Tuning a nanobody against a bacterial cupin

A glutamate stands out on one strand of this cupin from the Bacillaceae, an acidic side chain at a site that also offers small alanines, a glycine and several loops. Our binder is a nanobody directed at that surface. Every structure and binding outcome here is computed, and none is measured.

The target, possibly one domain of a larger protein: MEIKSLSEYQEFSETSFKKQIIFQKQESVVFKLNFMPGQALPLHKHPGTQVYLLVLEGVGEVQLEEEKKKVTTGDVIHVDGDELFAFANTGDTKTSLYVFLNKIPDERYAKNI

The starting nanobody: QVQLQESGGGLVQPGGSLRLSCAASGFTFSDYFFRWYRQAPGEEREFVAFINYDDSTKNYADSVKGRFTISRDNGKNTLYLQMNSLKPEDTAVYFCVASSFKRPESWGQGTQVTVSS

Backbone model:
């Protein structure tokens, strides 16, 4: 069992956004992205994965292919890893994202009871 | 390739005004959002101002609020920083920064602003 506090993942840079790995496993990665105002992660893909993001603090804009949407603290976002995705902190405060990259090994475990 | 050229710096008296320009080329200007940063000798780079791609959001460092105004002219592909009521503490090299959803950010080479009697 590994327990980590997100308070330990607060690295911000004036010049570029920061990525801090929280957990790295064979088929999944969990990391935190930290953005000062105006910083961006441009369009990219994670082929063969599913991407889940939680806005931990702040606001910003996401782009999925050609569509842009505003997001705020508490929003959860799913992106298929074969799609182009970008994020920018278009607000006036710090923004942090919690990100999970994963493949589901068996659909039986993804059912509600 | 993104190209940024700052201009409009110089020597000015305290209380004076300057307007910095950042001429941009090599990209679709309206797809970009911009920041101004400054760096005084021996200091780290400091955020000054931000403008979104459609001017819906502007943001300023507390030290310049009410004195500086960021703006953009998409017809001239130019970013501006109007600096009023200048203080000796505003002395620095000023940089424009272009960011987008599509490409990593690009920095200009900077223009010197000196506020001195």
């Amino acid at each position: 069992m590994e327990i980590k506090s997100l308070s330990e993942y607060q690295e911000f840079s004036e010049t570029s956004f920061k990525k801090q790995i929280i957990f790295q496993k064979q088929e999944s990665v969990v990391f935190k992205l930290n953005f000062m105002p105006g910083q961006a992660l441009p369009l990219h893909k994670h082929p063969g994965t599913q991407v889940y993001l939680l806005v931990l603090e702040g606001v910003g804009e996401v782009q999925l292919e050609e569509e842009k949407k505003k997001v705020t603290t508490g929003d959860v976002i799913h992106v298929d890893g074969d799609e182009l995705f970008a994020f920018a902190n278009t607000g006036d405060t710090k923004t942090s994202l919690y990100v999970f990259l994963n493949k589901i090994p068996d659909e039986r475990y993804a059912k509600n009871i | 390739q993104v190209q940024l050229q700052e201009s409009g710096g110089g020597l000015v008296q305290p209380g004076g005004s300057l307007r910095l320009s950042c001429a941009a080329s090599g990209f679709t200007f309206s797809d970009y959002f911009f920041r101004w940063y400054r760096q005084a000798p021996g200091e780290e780079r400091e955020f000054v101002a931000f403008i979104n791609y459609d001017d819906s959001t502007k943001n300023y460092a507390d030290s310049v609020k009410g004195r500086f105004t960021i703006s953009r002219d998409n017809g001239k592909n130019t970013l501006y920083l109007q600096m009023n009521s200048l203080k000796p503490e505003d002395t620095a090299v000023y940089f424009c920064v272009a960011s987008s959803f599509k490409r990593p950010e690009s920095w200009g080479q900077g223009t010197q602003v000196t506020v001195s009697s």

Numbering runs sequentially along each chain, with no antibody scheme applied. In the starting model, the target's Glu61 hydrogen-bonds to Tyr53 in the binder's CDR2 loop. Binder Phe101, in CDR3, lies across the neighbouring strands, while Tyr37 in the binder's framework hydrogen-bonds to the backbone of target Glu14. All mutations are in the binder, and each round is compared with the current lead, initially the starting nanobody.

1. Problem: Glu105, in CDR3, grazes the target's Thr15 and Ser16. What is the binding consequence of Glu105Leu? Solution: Greatly reduced binding is predicted, and the mutation is dropped. The model cannot place the variant with confidence. A greasy side chain may be a poor substitute for an acid beside these small polar residues.

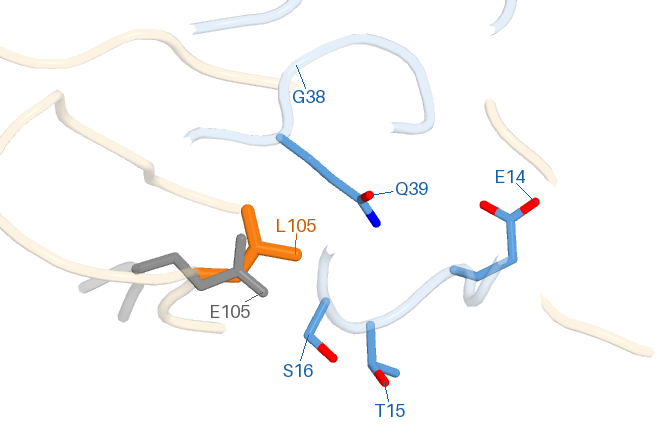
Glu105Leu near target Glu14, Thr15 and Ser16, with the old side chain gray, the new one orange and the target's residues blue. Here and below, any dashes link polar atoms that lie close in one sampled model; the text follows the consensus of the predictions, so the two can differ.

2. Problem: Ser100, also in CDR3, brushes target Ala40, while Glu105 skims Thr15 and Ser16. Is Ser100Gly + Glu105Gly positive, negative or null for affinity? Solution: Negative, the prediction says, so the lead stays. No reliable binding geometry emerges. Glycines could make the loop too flexible, though the blame cannot be pinned on either mutation.

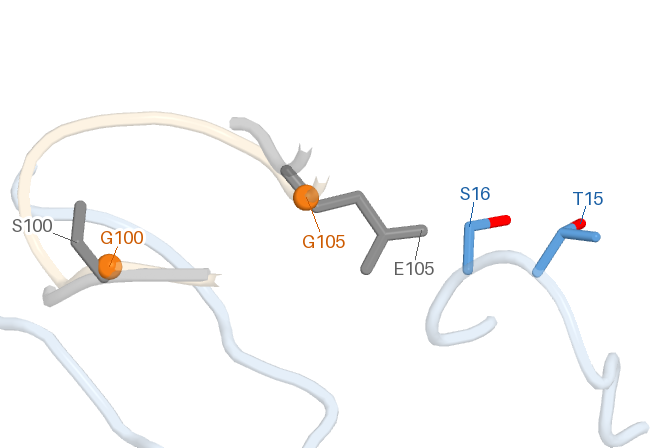
Ser100Gly + Glu105Gly, with target Thr15 and Ser16.

3. Problem: Asn52, in CDR2, makes glancing contact with target Glu61 and Thr90. What would you expect Asn52Tyr to do to binding strength? Solution: Probably weaken it, going by the model, and Asn52 stays. The variant's placement is uncertain. An aromatic ring may need more room than this position offers.

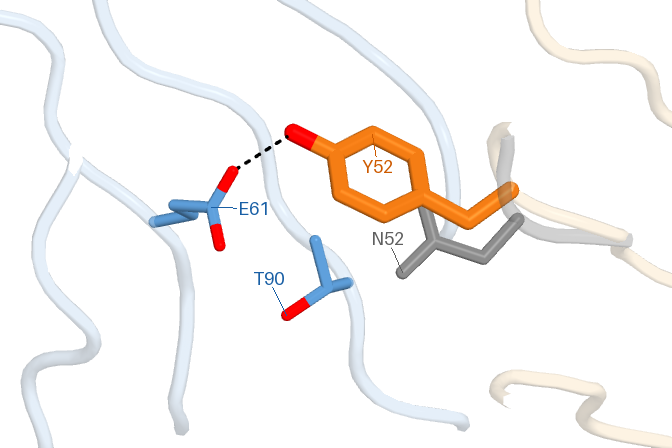
Asn52Tyr beside target Glu61 and Thr90.

4. Problem: Glu105 still sits at the fringe of target Thr15 and Ser16. How does Glu105Asp affect binding? Solution: Enhanced binding is predicted, and this variant becomes the current lead. Asp105 has no consistent contact with the target, so contacts do not explain the gain. Keeping the negative charge on a shorter side chain may suit the loop itself, a charge that both leucine and glycine remove.

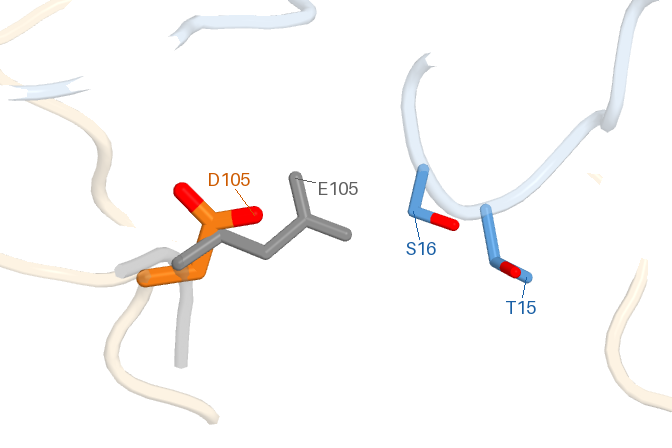
Glu105Asp near target Thr15 and Ser16.

5. Problem: In the current lead's CDR2, Phe50 rests against target Pro37, Gly38 and Thr90, and Asn52 also meets Thr90. How does Phe50Trp + Asn52His rate for affinity? Solution: Strongly negative in the prediction, and neither is kept. The complex no longer takes a dependable shape. Both side chains grow, so crowding around Thr90 is plausible, but either could be responsible.

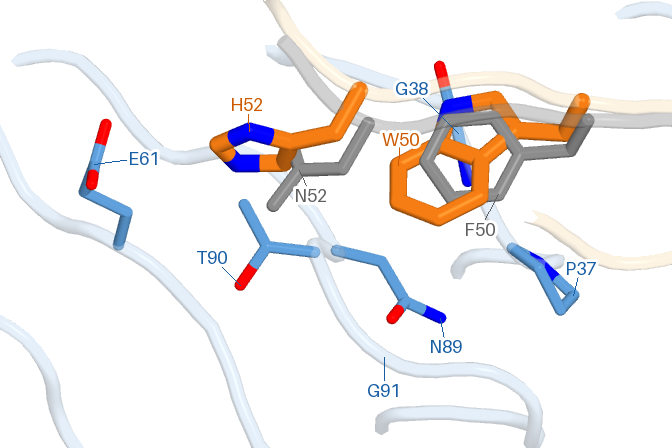
Phe50Trp + Asn52His, with target Pro37, Gly38, Glu61 and Thr90.

6. Problem: Arg35, which the binder presents from CDR1, lies against target Gly38. Lys102, in CDR3, lightly contacts target Pro42, Leu43 and Gln63. What might Arg35Asn + Lys102Asn do to binding? Solution: It is expected to weaken it severely, leaving the lead unchanged. The model finds no convincing fit. Both positions lose length and positive charge, and this round cannot separate their effects.

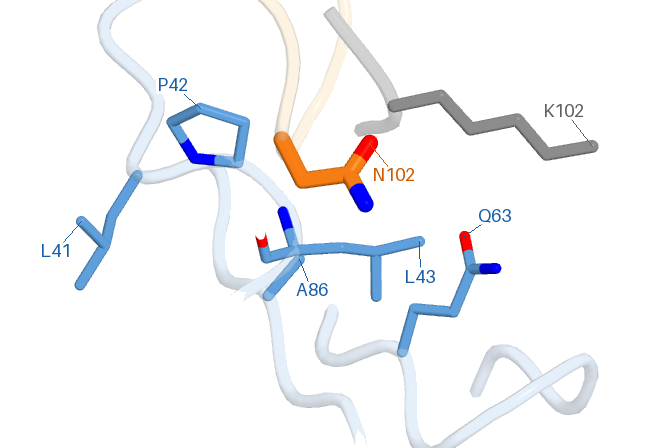
Lys102Asn near target Pro42, Leu43 and Gln63, with the variant laid onto the earlier design's pose.

7. Problem: Ser99, in CDR3, just reaches target Gly38. What follows for binding from Ser99Thr? Solution: Predicted binding improves, and Thr99 joins Asp105 in the current lead. The threonine grazes Ala40 as well as Gly38. It keeps the hydroxyl and adds a methyl group, which may fill a little space beside these small target residues or steady the loop.

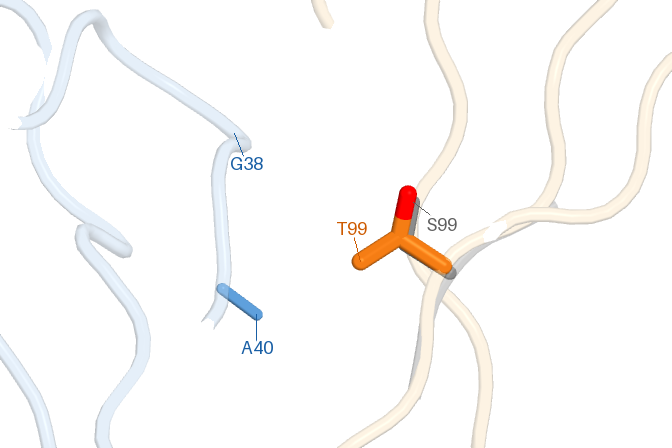
Ser99Thr beside target Gly38 and Ala40.

8. Problem: Lys102 brushes target Pro42, Leu43 and Gln63. Would you rate Lys102Arg positive, negative or null? Solution: Null, most likely, as computed affinity is about the same, and the lead keeps its lysine. Arg102 settles more firmly against Leu43 without a clear benefit. The two long, positively charged side chains appear able to do much the same job.

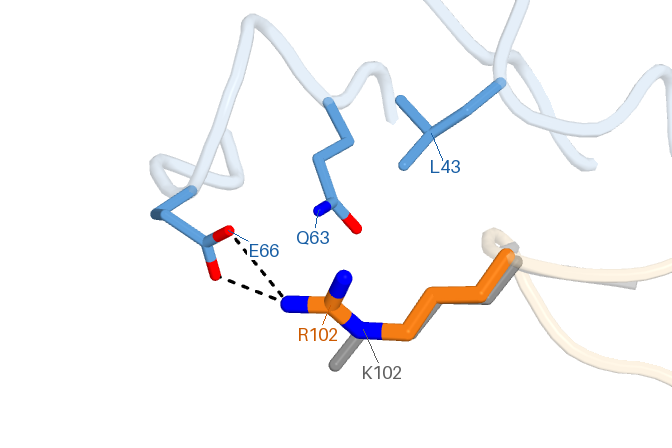
Lys102Arg, with target Leu43, Gln63 and Glu66.

9. Problem: Arg35 leans on target Gly38. What, if anything, should Arg35Val do to binding strength? Solution: Weaken it greatly, according to the prediction, so Arg35 stays. The variant cannot be positioned reliably. Valine, like the asparagine in round 6, is short and uncharged, which suggests that arginine's reach or charge matters here. This time the loss belongs to position 35 alone.

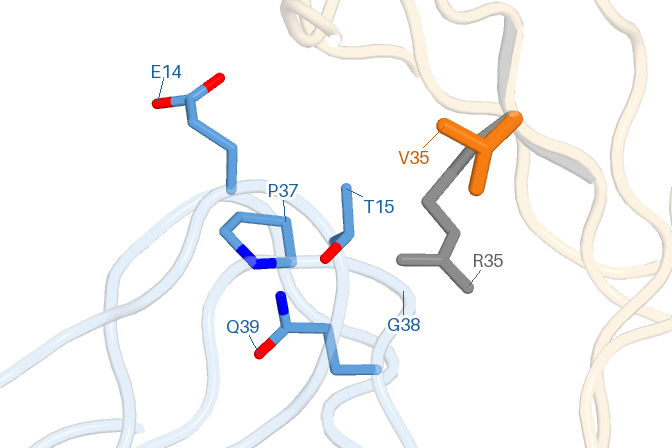
Arg35Val near target Glu14, Pro37 and Gly38, with the variant laid onto the earlier design's pose.

10. Problem: Ser100 now skims target Ala40 and Pro42. What is the binding consequence of Ser100Leu? Solution: Modelled binding is sharply reduced, and the mutation is discarded. No trustworthy arrangement of the complex is found. Serine's contacts are slight, so its value may lie in shaping CDR3, a role that a bulky hydrophobic residue could disrupt.

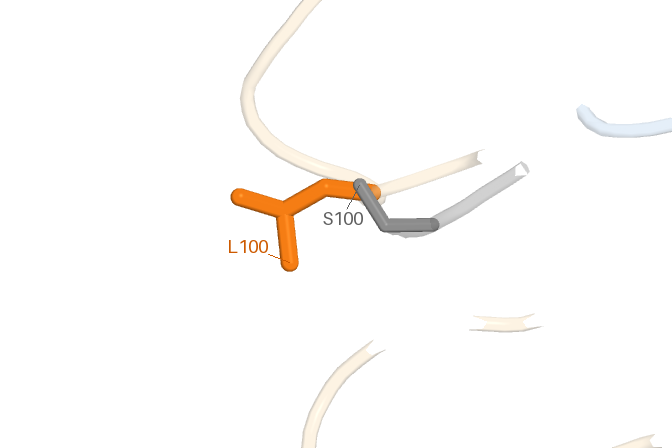
Ser100Leu, with no target residue close enough to be drawn.

11. Problem: Phe33, in CDR1, sits against target Gly38 and Ala88. Phe101 covers target Glu61, Gln63, Lys68, Ala86, Phe87 and Ala88, and forms a backbone-to-backbone hydrogen bond with Leu43. Is Phe33Met + Phe101Leu positive, negative or null for affinity? Solution: Positive, by prediction, and both enter the current lead. Met33 keeps Gly38 and trades Ala88 for Thr90. Leu101 gives up Gln63 but retains the other contacts, including the hydrogen bond. Slimmer hydrophobic side chains may sit more comfortably on these strands, although neither mutation can claim the credit alone.

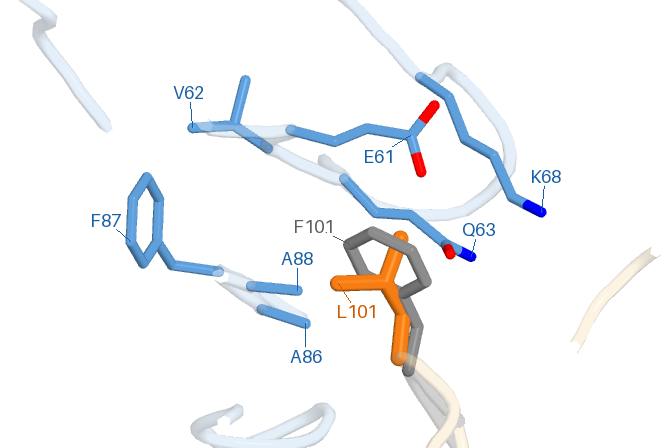
Phe101Leu among target Glu61, Gln63, Lys68, Ala86, Phe87 and Ala88.

12. Problem: Asp31, in CDR1, has no persistent target contact, and Ser100 grazes target Ala40 and Pro42. What would you expect of Asp31Ala + Ser100Arg? Solution: Much weaker binding is predicted, and the lead stands. The model is unsure where this variant sits. A large residue at position 100 is a reasonable suspect after round 10, but losing Asp31 could also contribute.

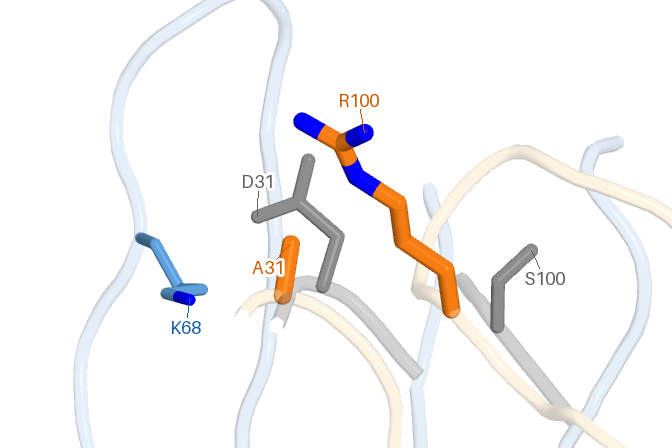
Asp31Ala + Ser100Arg, with target Lys68.

13. Problem: Met33 nestles against target Gly38 and Thr90. How does Met33Ile affect binding? Solution: Computed binding falls steeply, so methionine is retained. Ile33 still meets Gly38 but loses Thr90. Isoleucine branches close to the backbone and is shorter, so it may lack the reach that takes methionine to Thr90 and phenylalanine to Ala88.

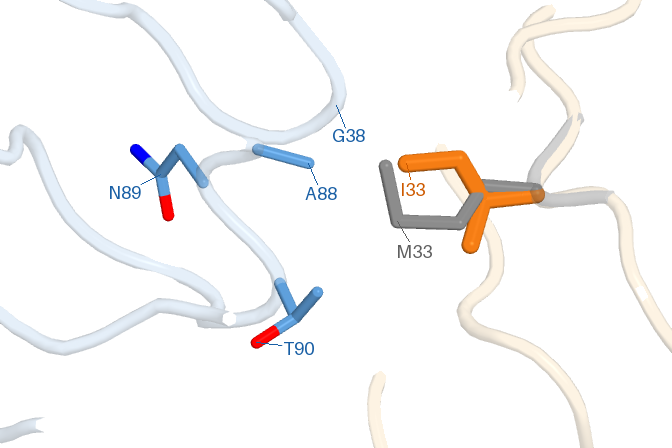
Met33Ile beside target Gly38, Ala88 and Thr90.

14. Problem: Tyr53 hydrogen-bonds to target Glu61. How does Tyr53Arg rate for affinity? Solution: Strongly negative in the model, and Tyr53 stays. Arg53 forms a salt bridge with Glu61, but it also brings its positive charge close to target Lys68, and binder Phe50 loses its contact with Thr90. Repulsion and disturbed packing probably outweigh the new attraction. An acid's neighbours matter when choosing its partner.

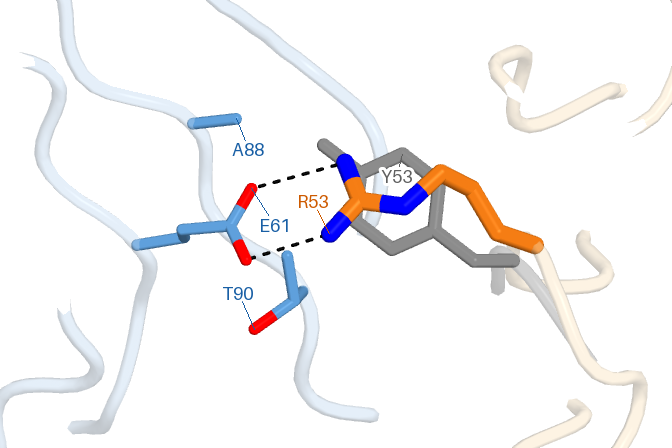
Tyr53Arg, with target Glu61, Ala88 and Thr90.

15. Problem: Ser100 lies at the edge of target Ala40 and Pro42. What might Ser100Ile do to binding strength? Solution: It is predicted to weaken it considerably, and the serine remains. Ile100 makes no lasting target contact, and neighbouring Leu101 loses touch with target Lys68. That hints at a shifted loop, consistent with the poor showing of the other variants carrying large residues here.

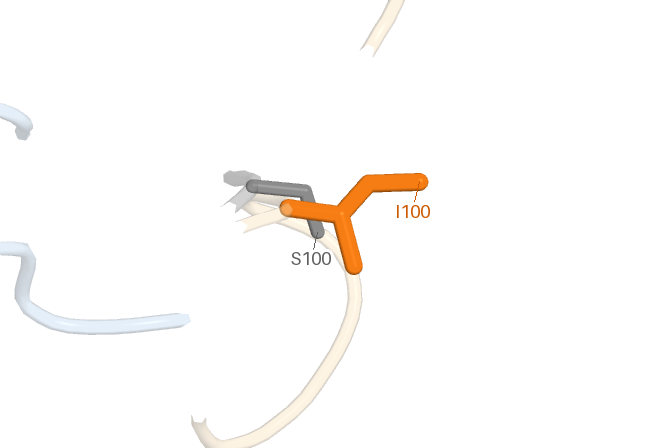
Ser100Ile, with no target residue near enough to be drawn.

16. Problem: Tyr53 bonds to target Glu61, while Leu101 lies over Glu61, Lys68 and Ala86 through Ala88 and bonds to the Leu43 backbone. What follows from Tyr53Arg + Leu101Phe? Solution: Greatly reduced binding is expected, and the pair is set aside. Phe101 regains Gln63 and keeps the backbone bond, while Arg53 again pairs with Glu61 close to Lys68. Since Tyr53Arg fares badly by itself, this says little about phenylalanine except that it offers no rescue.

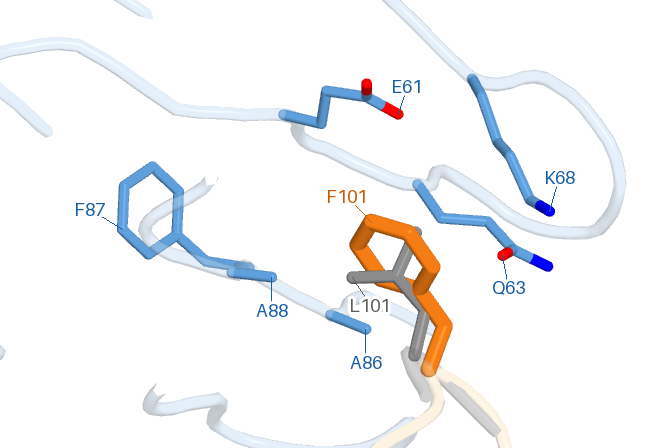
Leu101Phe among target Glu61, Gln63, Lys68, Ala86, Phe87 and Ala88.

17. Problem: Lys102 has only light contact with target Pro42, Leu43 and Gln63. Is Lys102Ile positive, negative or null? Solution: The prediction is heavily negative, so Lys102 stays. The variant has no well-defined placement. With arginine tolerated, and the isoleucine and asparagine variants faring poorly, the position seems to prefer a long, positively charged side chain.

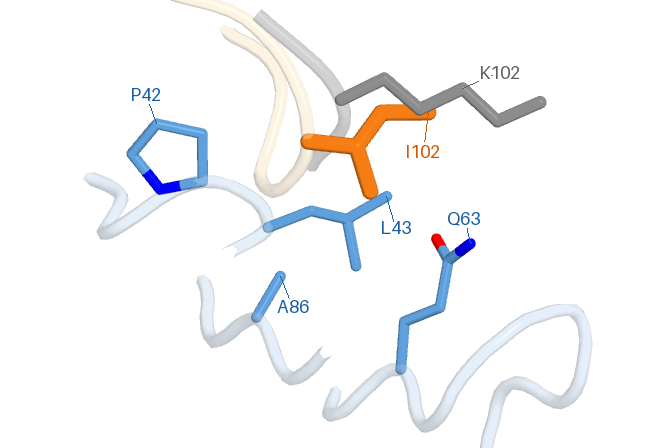
Lys102Ile near target Pro42, Leu43 and Gln63, with the variant laid onto the earlier design's pose.

18. Problem: Tyr53 offers its hydrogen bond to target Glu61. What would you expect Tyr53Ala to do? Solution: Probably weaken binding, as modelled, and the lead is unchanged. Ala53 makes no regular contact with the target. The loss is smaller than with arginine, suggesting that giving up the hydrogen bond costs less than introducing a poorly placed charge.

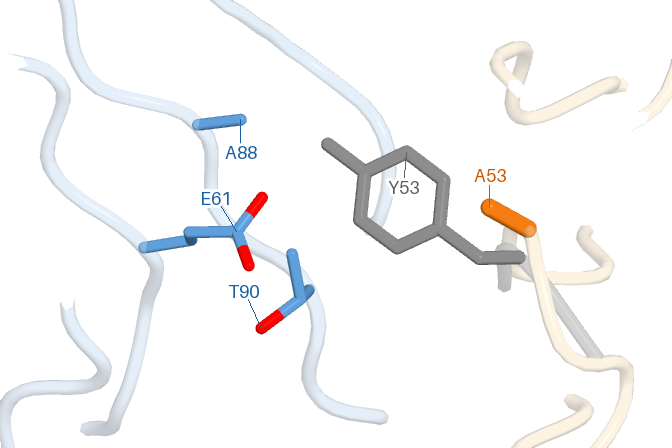
Tyr53Ala, with target Glu61, Ala88 and Thr90.

The best design overall comes from round 11 and carries Phe33Met + Ser99Thr + Phe101Leu + Glu105Asp. Its predicted binding is far better than the starting nanobody's, and its interface is modelled with confidence.

The final sequence: QVQLQESGGGLVQPGGSLRLSCAASGFTFSDYMFRWYRQAPGEEREFVAFINYDDSTKNYADSVKGRFTISRDNGKNTLYLQMNSLKPEDTAVYFCVATSLKRPDSWGQGTQVTVSS

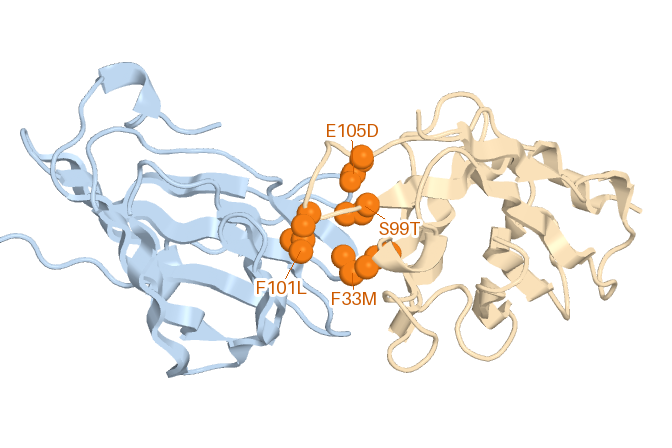
The whole final complex, with the target pale blue, the binder pale orange and the side chains that differ from the start as orange spheres.

So what does this cupin want? The predictions favor a hydrophobic residue at binder position 101, leucine in the best design, covering target Glu61, Lys68 and Ala86 through Ala88 while its backbone bonds to Leu43. They also favor tyrosine at 53 as a neutral hydrogen-bond partner for Glu61. Binder Met33, Arg35 and Phe50 gather around target Gly38, with length apparently valuable at 33 and 35. Further modelled contacts, untested by mutation, come from binder Tyr37 and Phe47 at target Glu14, and from binder Thr57 and Asn59 at the loop bearing target Asp92.

Lightly contacting binder positions matter too. The predictions favor threonine at 99, serine at 100, lysine or arginine at 102 and aspartate at 105. They argue against bulk at 52 and 100, short branched residues at 33, 35 and 102, leucine at 105, and a positive charge at 53, where reaching the target's Glu61 also means approaching its Lys68.